# An antibody Fv against a Niastella AraC/XylS-type domain

The target was an HTH AraC/XylS-type domain-containing protein from Niastella, possibly just one domain of it.

Target sequence: MKRSTTLSVQDINRVQEAAQILARHLSQDITIKELAGLVLLSEKKLKLGFKHEFEMGVHAYLRYIRLEKVKELLVQNKPLKAIAKESGFKSESGLSKTFKKVVGVTPGEWKTRYEQLDRVI

Starting Fv: VH: EVQLVESGGGLVQPGGSLRLSCAASGFRIRFHYIHWVRQAPGKGLEWVASISLLFDFSSYADSVKGRFTISADTSKNTAYLQMNSLRAEDTAVYYCARLNSEDDDLDFAYDYWGQGTLVTVSS VL: DIQMTQSPSSLSASVGDRVTITCRASQSIGNDLAWYQQKPGKAPKLLIYSASSLESGVPSRFSGSRSGTDFTLTISSLQPEDFATYYCQQLYNGPPGQTFGQGTKVEIK

The predicted pose of the binder on its target:
Amino acid sequence: MKRSTTLSVQDINRVQEAAQILARHLSQDITIKELAGLVLLSEKKLKLGFKHEFEMGVHAYLRYIRLEKVKELLVQNKPLKAIAKESGFKSESGLSKTFKKVVGVTPGEWKTRYEQLDRVI
Amino acid sequence: EVQLVESGGGLVQPGGSLRLSCAASGFRIRFHYIHWVRQAPGKGLEWVASISLLFDFSSYADSVKGRFTISADTSKNTAYLQMNSLRAEDTAVYYCARLNSEDDDLDFAYDYWGQGTLVTVSS
Amino acid sequence: DIQMTQSPSSLSASVGDRVTITCRASQSIGNDLAWYQQKPGKAPKLLIYSASSLESGVPSRFSGSRSGTDFTLTISSLQPEDFATYYCQQLYNGPPGQTFGQGTKVEIK
């Protein structure tokens, strides 16, 4: 039985390369079409590959790595305005709302918890 | 097929401990929030604890903070709830549930639930 | 934090009736509300997400709507399998702030 949406090992490697391109260009608005072209995949295969490899869509993956960058910059004591720019968020308020909704606490609350508990052990 | 199966419930005396398991199949817990929600007999749903391995974050309801610990083992694709210092008011059916976090525009809901495991705390 | 006030706590209805259940949020939560159905001895089942979006496989007689901080679940023509308890849940914040309404039991008249 043949599946029309089966991903090869090479397709999976190209999906992983696409993820690395996003990580190197967090602040850029790379479209799904452009990203697929850069790694020599169709848009359909790129979308299916992200679901297969990360169990999330391309936009959701970009949001995830942007939020992880926000955590890194918070530890460096940068102001939220600078963090938003460097992590690819359009505004401080957009960053704060997304961080709270997805991570579960505000950026400030996360930083306070990180400094008190996770760093000691 | 996405499935969640809880286990580890039972009868325990006040002050005792139990460890609940939530075995996942059809998805990888590494990429999802997993929640524990409990329901006392004849009562409503109460959120207990959550873990995200993706964001390296966990949280607890005030009623269980300091007594319960949520954890996960990706090699077994299983989440756990360690319950210590159990009290009569912890008596409930404990469900695990998955937060949908895929392609939606942050349109969150608990899209899959296990069948539940009963915890009874009684002397 | 965000309180979800669900009403009524119970109601009696006949097969074929139009049933309406309401949740009110203590503050603005946008469309970040889900509805669940729970039958006795069973786990909750997702019906509606994002206030008005029908989950796959849920019958079209179920619908959700929002007016400000008031959210409504409607069953247009009640069926025998719809006798259950219904819960709303706000998901405006991450897990520490996600709360359930108290539930509405729909009973046969």

The site was largely helical, combining nonpolar side chains (F54, Y64, L67, V102, V103) with acidic E55 and basic R63, K100, K101 and R113. Target residues carry no prefix, while H: and L: mark the binder's heavy and light chains, each numbered sequentially. All structures and binding outcomes here were computed, not measured.

## CDR-L3 and the lysine pair

The first mutant combined L:Y92K, L:N93D and L:G97F. L:Y92 had grazed K101, L:N93 had rested against K100, and L:G97 had no lasting contact. Predicted affinity increased, and this became the best design so far. L:D93 formed a salt bridge with K100, and the L:K92 backbone hydrogen-bonded to K101, while L:F97 made no stable contact. Charge pairing may have helped, but no substitution was tested alone.

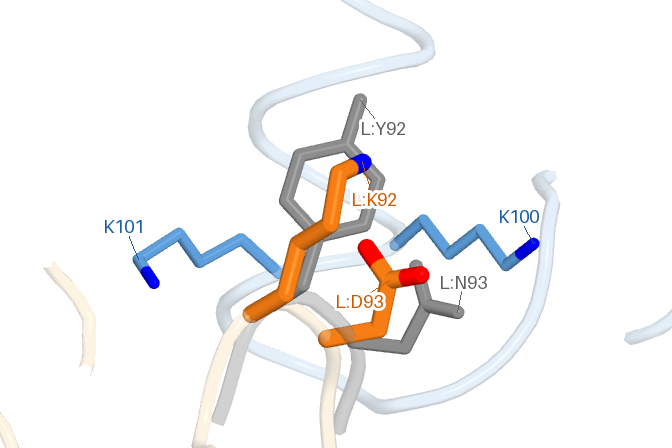
L:N93D and L:Y92K beside K100 and K101, with old side chains gray, new ones orange and target residues blue. In every panel, a dashed line is a polar contact in that particular model; the discussion ignores those that don't recur across predictions.

## CDR-H3 near K51 and R63

H:D103S replaced an aspartate that only brushed A60 and R63. The ranking was essentially unchanged, and the substitution was not kept. The serine hydrogen-bonded to R63 through its backbone, apparently to little benefit.

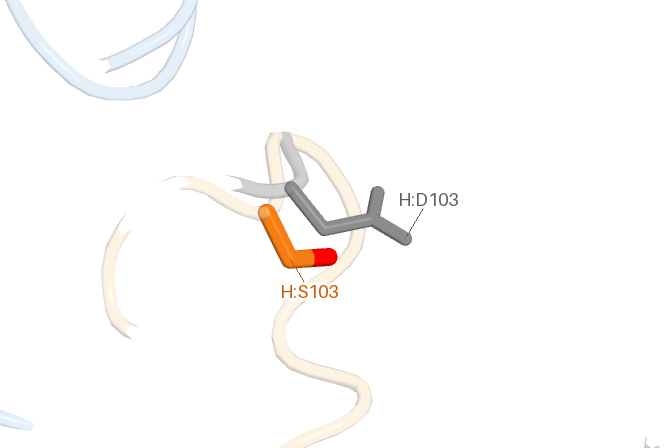
H:D103S, with no target residue near enough to draw.

H:D103S was then combined with H:E102G and L:D93N, which removed acids paired with K51 and K100, respectively. The predicted effect was neutral, and none was retained. Both salt bridges disappeared, but H:G102 kept a backbone bond to G57 and H:D104 gained one to H59. Either the bridges mattered little or new contacts offset them.

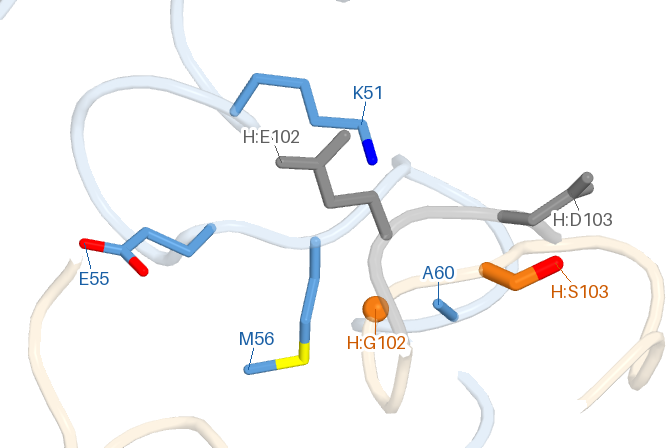
H:E102G and H:D103S with K51, E55, M56 and A60.

## Polar edges and the nonpolar center

The next mutant carried H:R28M, L:D32Q and L:G94E. H:R28 had bonded to the H52 backbone and paired with E55, L:D32 had paired with K101, and L:G94 had shared a backbone hydrogen bond with K100. The calculation strongly disfavored it. Both salt bridges and the H52 bond were lost. L:E94 paired with K100, but the backbone bond and the L:D93 bridge vanished, so the new charge probably just displaced existing interactions.

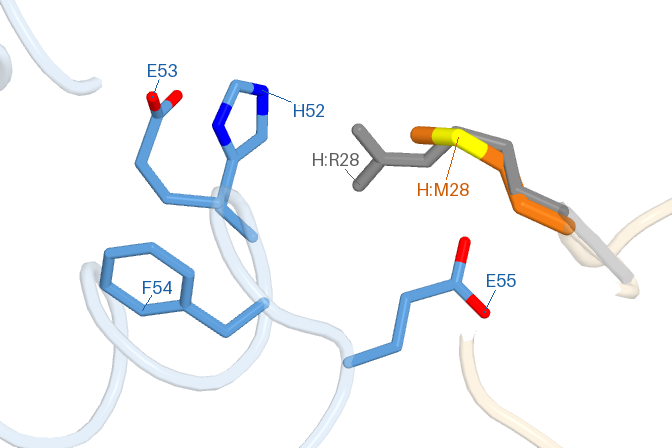
H:R28M with H52, E53, F54 and E55.

H:F55E, H:D104H and L:D93A came next. H:F55 had nestled against Y64, L67, V102 and V103, H:D104 had hydrogen-bonded to A60 and R63, and L:D93 had paired with K100. By the model, this mutant was far less likely to bind. No reliable pose emerged, leaving no contacts to interpret. Placing a charge on a nonpolar patch was one plausible cause.

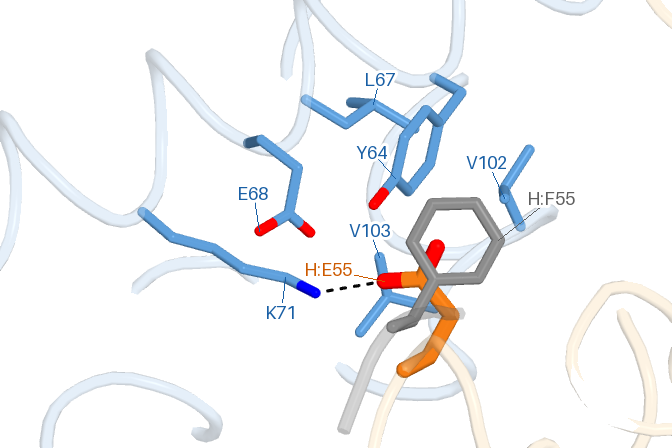
H:F55E with Y64, L67, E68, K71, V102 and V103.

H:F31V and H:S58Q altered a ring lying against F54 and E55 and a serine whose backbone bonded to R113. The mutant ranked far worse. Valine no longer reached F54, glutamine scarcely met R113, and neighboring H:R28 and H:H32 lost hydrogen bonds to H52 and E55. The ring may have helped seat CDR-H1, although H:S58Q could also have contributed.

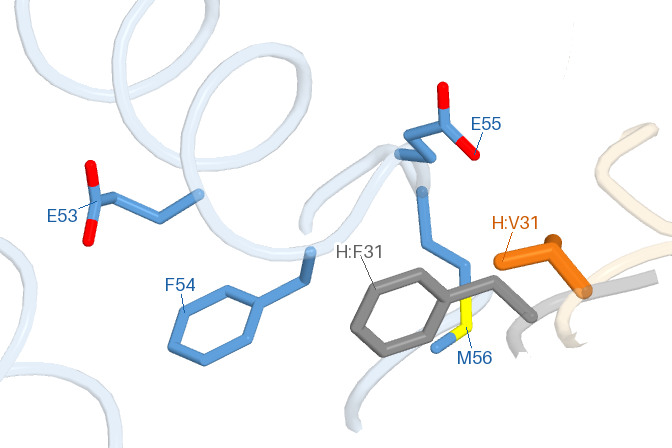
H:F31V with E53, F54, E55 and M56.

Another mutant joined H:D103E, L:D32L and L:L91V. H:D103 had skimmed A60 and R63, while K101 had a salt bridge with L:D32 and a hydrogen bond to the L:L91 backbone. Predicted affinity decreased. H:E103 reached G57 and R63, and L:V91 kept the backbone bond, but leucine could not pair with K101. That loss, along with hydrogen bonds lost at H:D104 and L:G94, likely outweighed the gains.

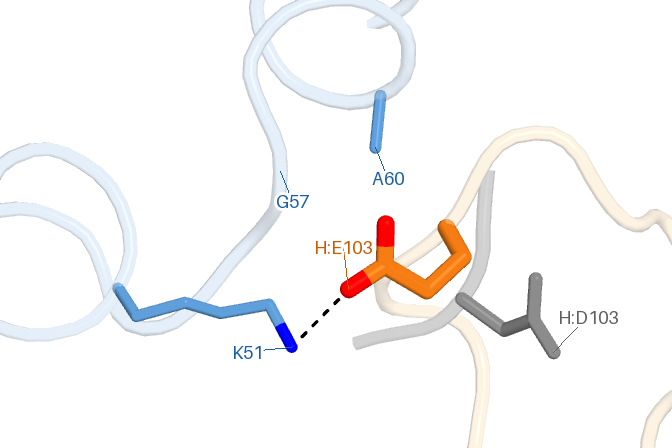
H:D103E with K51, G57 and A60.

## Around R113

H:F57D, made alone, replaced a ring packed against V103, V105 and R113. The predicted effect was strongly negative. Aspartate formed a salt bridge with R113 but gave up the packing, and H:F55 also lost contact with V103. An exposed ion pair, which competes with water, was evidently a poor trade for covering nonpolar surface.

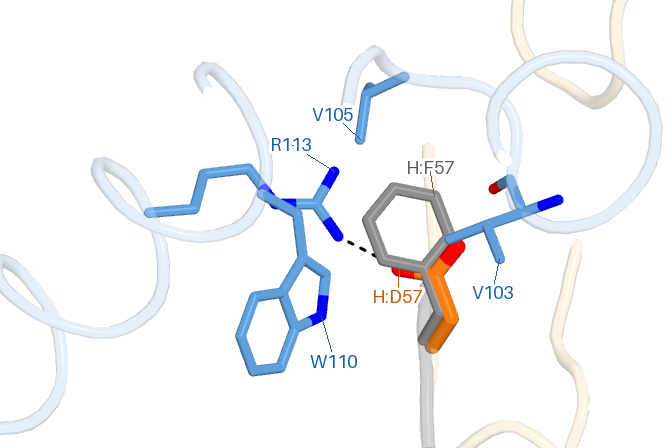
H:F57D with V103, V105, W110 and R113.

H:L99E and L:P96E changed a leucine with no persistent target contact and a proline that just reached G104. The calculation favored the pair, and both were carried forward. L:E96 formed a salt bridge with R113, while H:E99 still had no regular partner. This time the acid reached R113 with H:F57 in place, which may explain the gain, though the two substitutions were not separated.

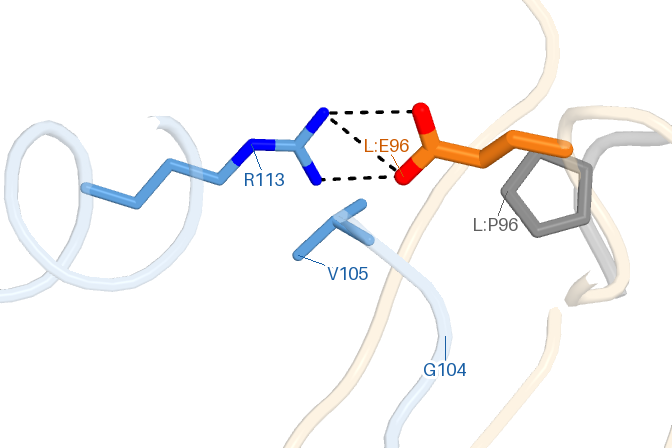
L:P96E with G104, V105 and R113.

## Heavy-chain hydrogen bonds

H:R28K and H:D104L were tried together. The arginine had engaged H52 and E55, and the aspartate had bonded to A60 and R63. Predicted affinity decreased sharply. Lysine kept the charge but lost the E55 salt bridge and the H52 bond, as methionine had, suggesting a need for arginine's reach and multiple hydrogen-bond donors. H:L104 packed against A60, R63, Y64 and V102 but lost its hydrogen bonds, and H:L106 lost contact with R63 and K101.

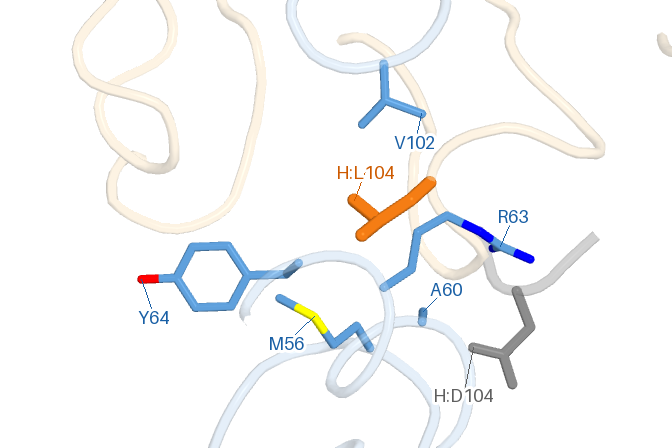
H:D104L with M56, A60, R63, Y64 and V102, the old binder superimposed on the new pose.

## Along CDR-L3

L:Q98R changed a glutamine that had no consistent contact with the target. This mutant ranked better and became the best design so far. The arginine only grazed K101, itself positively charged, so the contacts did not explain the gain.

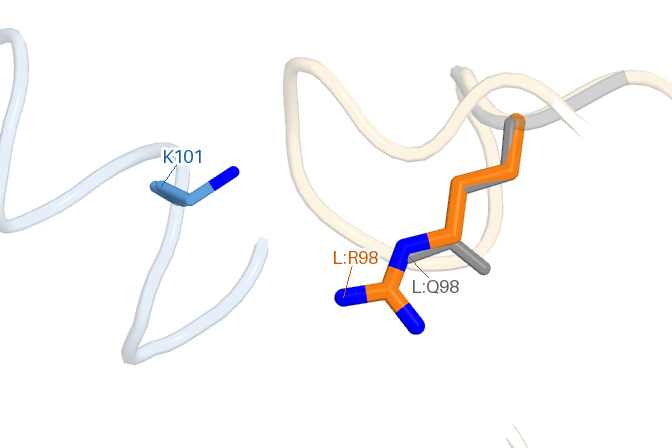
L:Q98R near K101.

L:G94S added a small side chain to the glycine whose backbone bonded to K100. The model judged binding much less likely. Serine touched K100 and hydrogen-bonded to G104, but the original backbone bond disappeared, as did the L:E96 bridge to R113 and some packing by H:F55 and H:F57. Glutamate here had lost the same backbone bond, so the loop probably needed glycine's small size or conformational freedom.

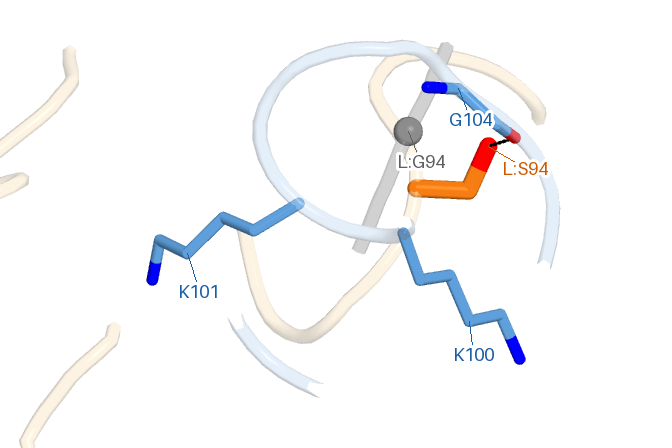
L:G94S with K100, K101 and G104.

## Aromatic and neighboring positions

H:F31W and H:F55D altered two rings, the first against F54 and E55, the second against Y64, L67, V102 and V103. The mutant was heavily disfavored by the calculation. The pose shifted, with H:W31 meeting I30 and H:D55 holding no lasting contact. As with glutamate, an acid seemed ill suited to the nonpolar patch, although tryptophan's bulk may have shared responsibility.

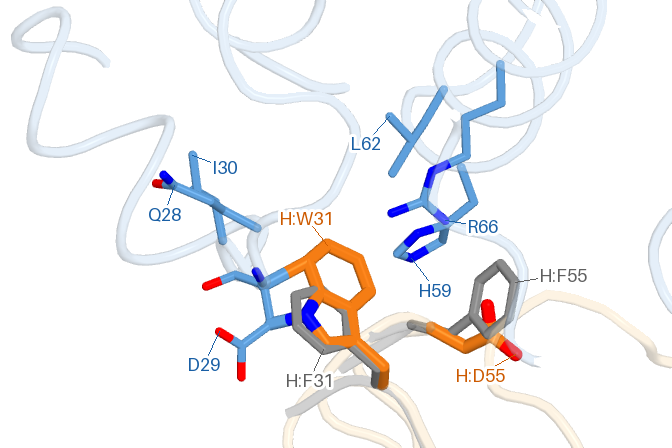
H:F55D and H:F31W with Q28, D29, I30, H59, L62 and R66, the old binder superimposed on the new pose.

H:L106R and H:F108N replaced two residues packed against K101 and V102, the leucine also touching R63. Predicted affinity hardly moved, and neither was kept. Arginine found no stable partner and asparagine only brushed K101, while H:D103 gained a salt bridge with K51. The lost packing was perhaps dispensable, or compensated by rearrangement of CDR-H3.

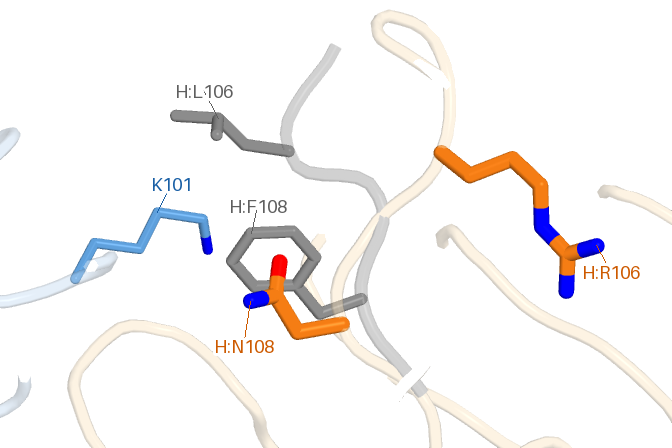
H:L106R and H:F108N near K101, the old binder superimposed on the new pose.

H:F31D and L:F97Y changed the ring against F54 and E55 and another that by then lay against K100 and V105. The predicted effect was negative. Tyrosine preserved its contacts, but aspartate lost F54 and sat close to the like-charged E55, while H:R28 and H:H32 lost hydrogen bonds. Repulsion and lost packing in CDR-H1 were the likelier causes.

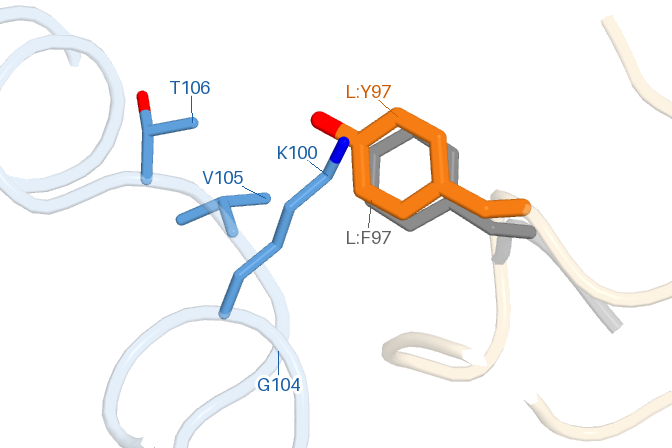
L:F97Y with K100, G104, V105 and T106.

H:D103S returned with H:F108H and L:D93L. H:D103 had bonded to R63 through its backbone, H:F108 had touched K101 and V102, and L:D93 had paired with K100. The mutant ranked worse. Serine kept its bond, but histidine lost V102, leucine lost the salt bridge, and L:F97 left V105. Other mutants had tolerated changes at all three positions, so these particular side chains or their combined losses may have been responsible.

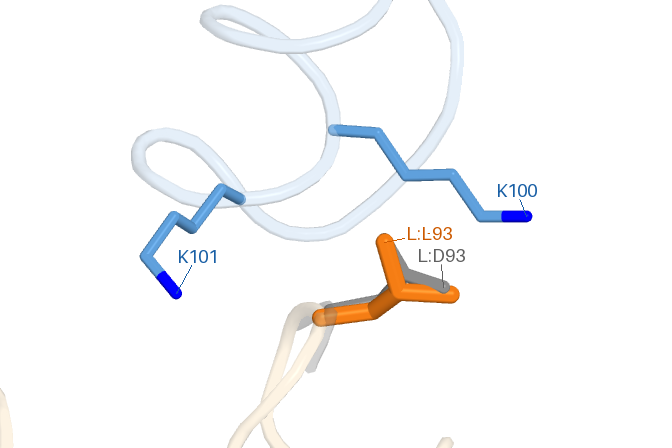
L:D93L with K100 and K101.

## The whole interface

The best design overall carried H:L99E, L:Y92K, L:N93D, L:P96E, L:G97F and L:Q98R. It ranked far better than the start, with a confidently predicted interface.

Final Fv: VH: EVQLVESGGGLVQPGGSLRLSCAASGFRIRFHYIHWVRQAPGKGLEWVASISLLFDFSSYADSVKGRFTISADTSKNTAYLQMNSLRAEDTAVYYCARENSEDDDLDFAYDYWGQGTLVTVSS VL: DIQMTQSPSSLSASVGDRVTITCRASQSIGNDLAWYQQKPGKAPKLLIYSASSLESGVPSRFSGSRSGTDFTLTISSLQPEDFATYYCQQLKDGPEFRTFGQGTKVEIK

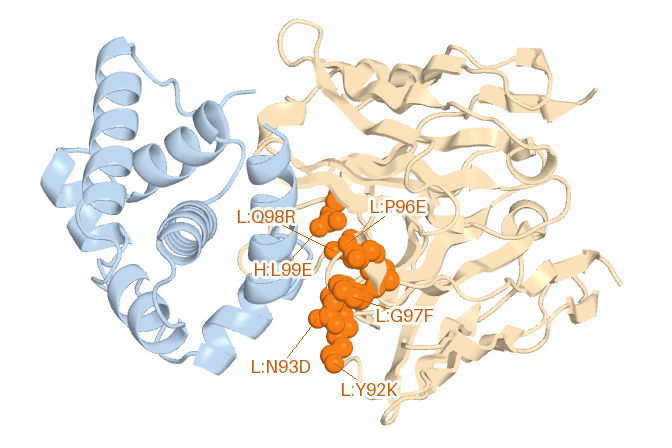
The final complex, target pale blue and binder pale orange, with side chains that differ from the start as orange spheres.

The predictions favored phenylalanines on the nonpolar surfaces: H:F55 against Y64, L67, V102 and V103, H:F57 against V105, W110 and R113, and H:F31 against F54. Around them, they favored arginine at H:28 for E55, aspartate at H:104 for the A60 backbone, and acids at L:32, L:93 and L:96 facing K101, K100 and R113. In CDR-L3 they favored glycine at L:94 and, for unclear reasons, arginine at L:98. The support was clearest for H:F57, L:G94 and L:R98, where substitutions were tested singly, while H:102, H:103, H:106 and H:108 appeared more tolerant.

The calculations argued against replacing the interface rings of CDR-H1 and CDR-H2 with acids, placing a negative charge beside E55, or adding a side chain at L:94. New salt bridges looked most useful when they left existing packing and backbone bonds intact.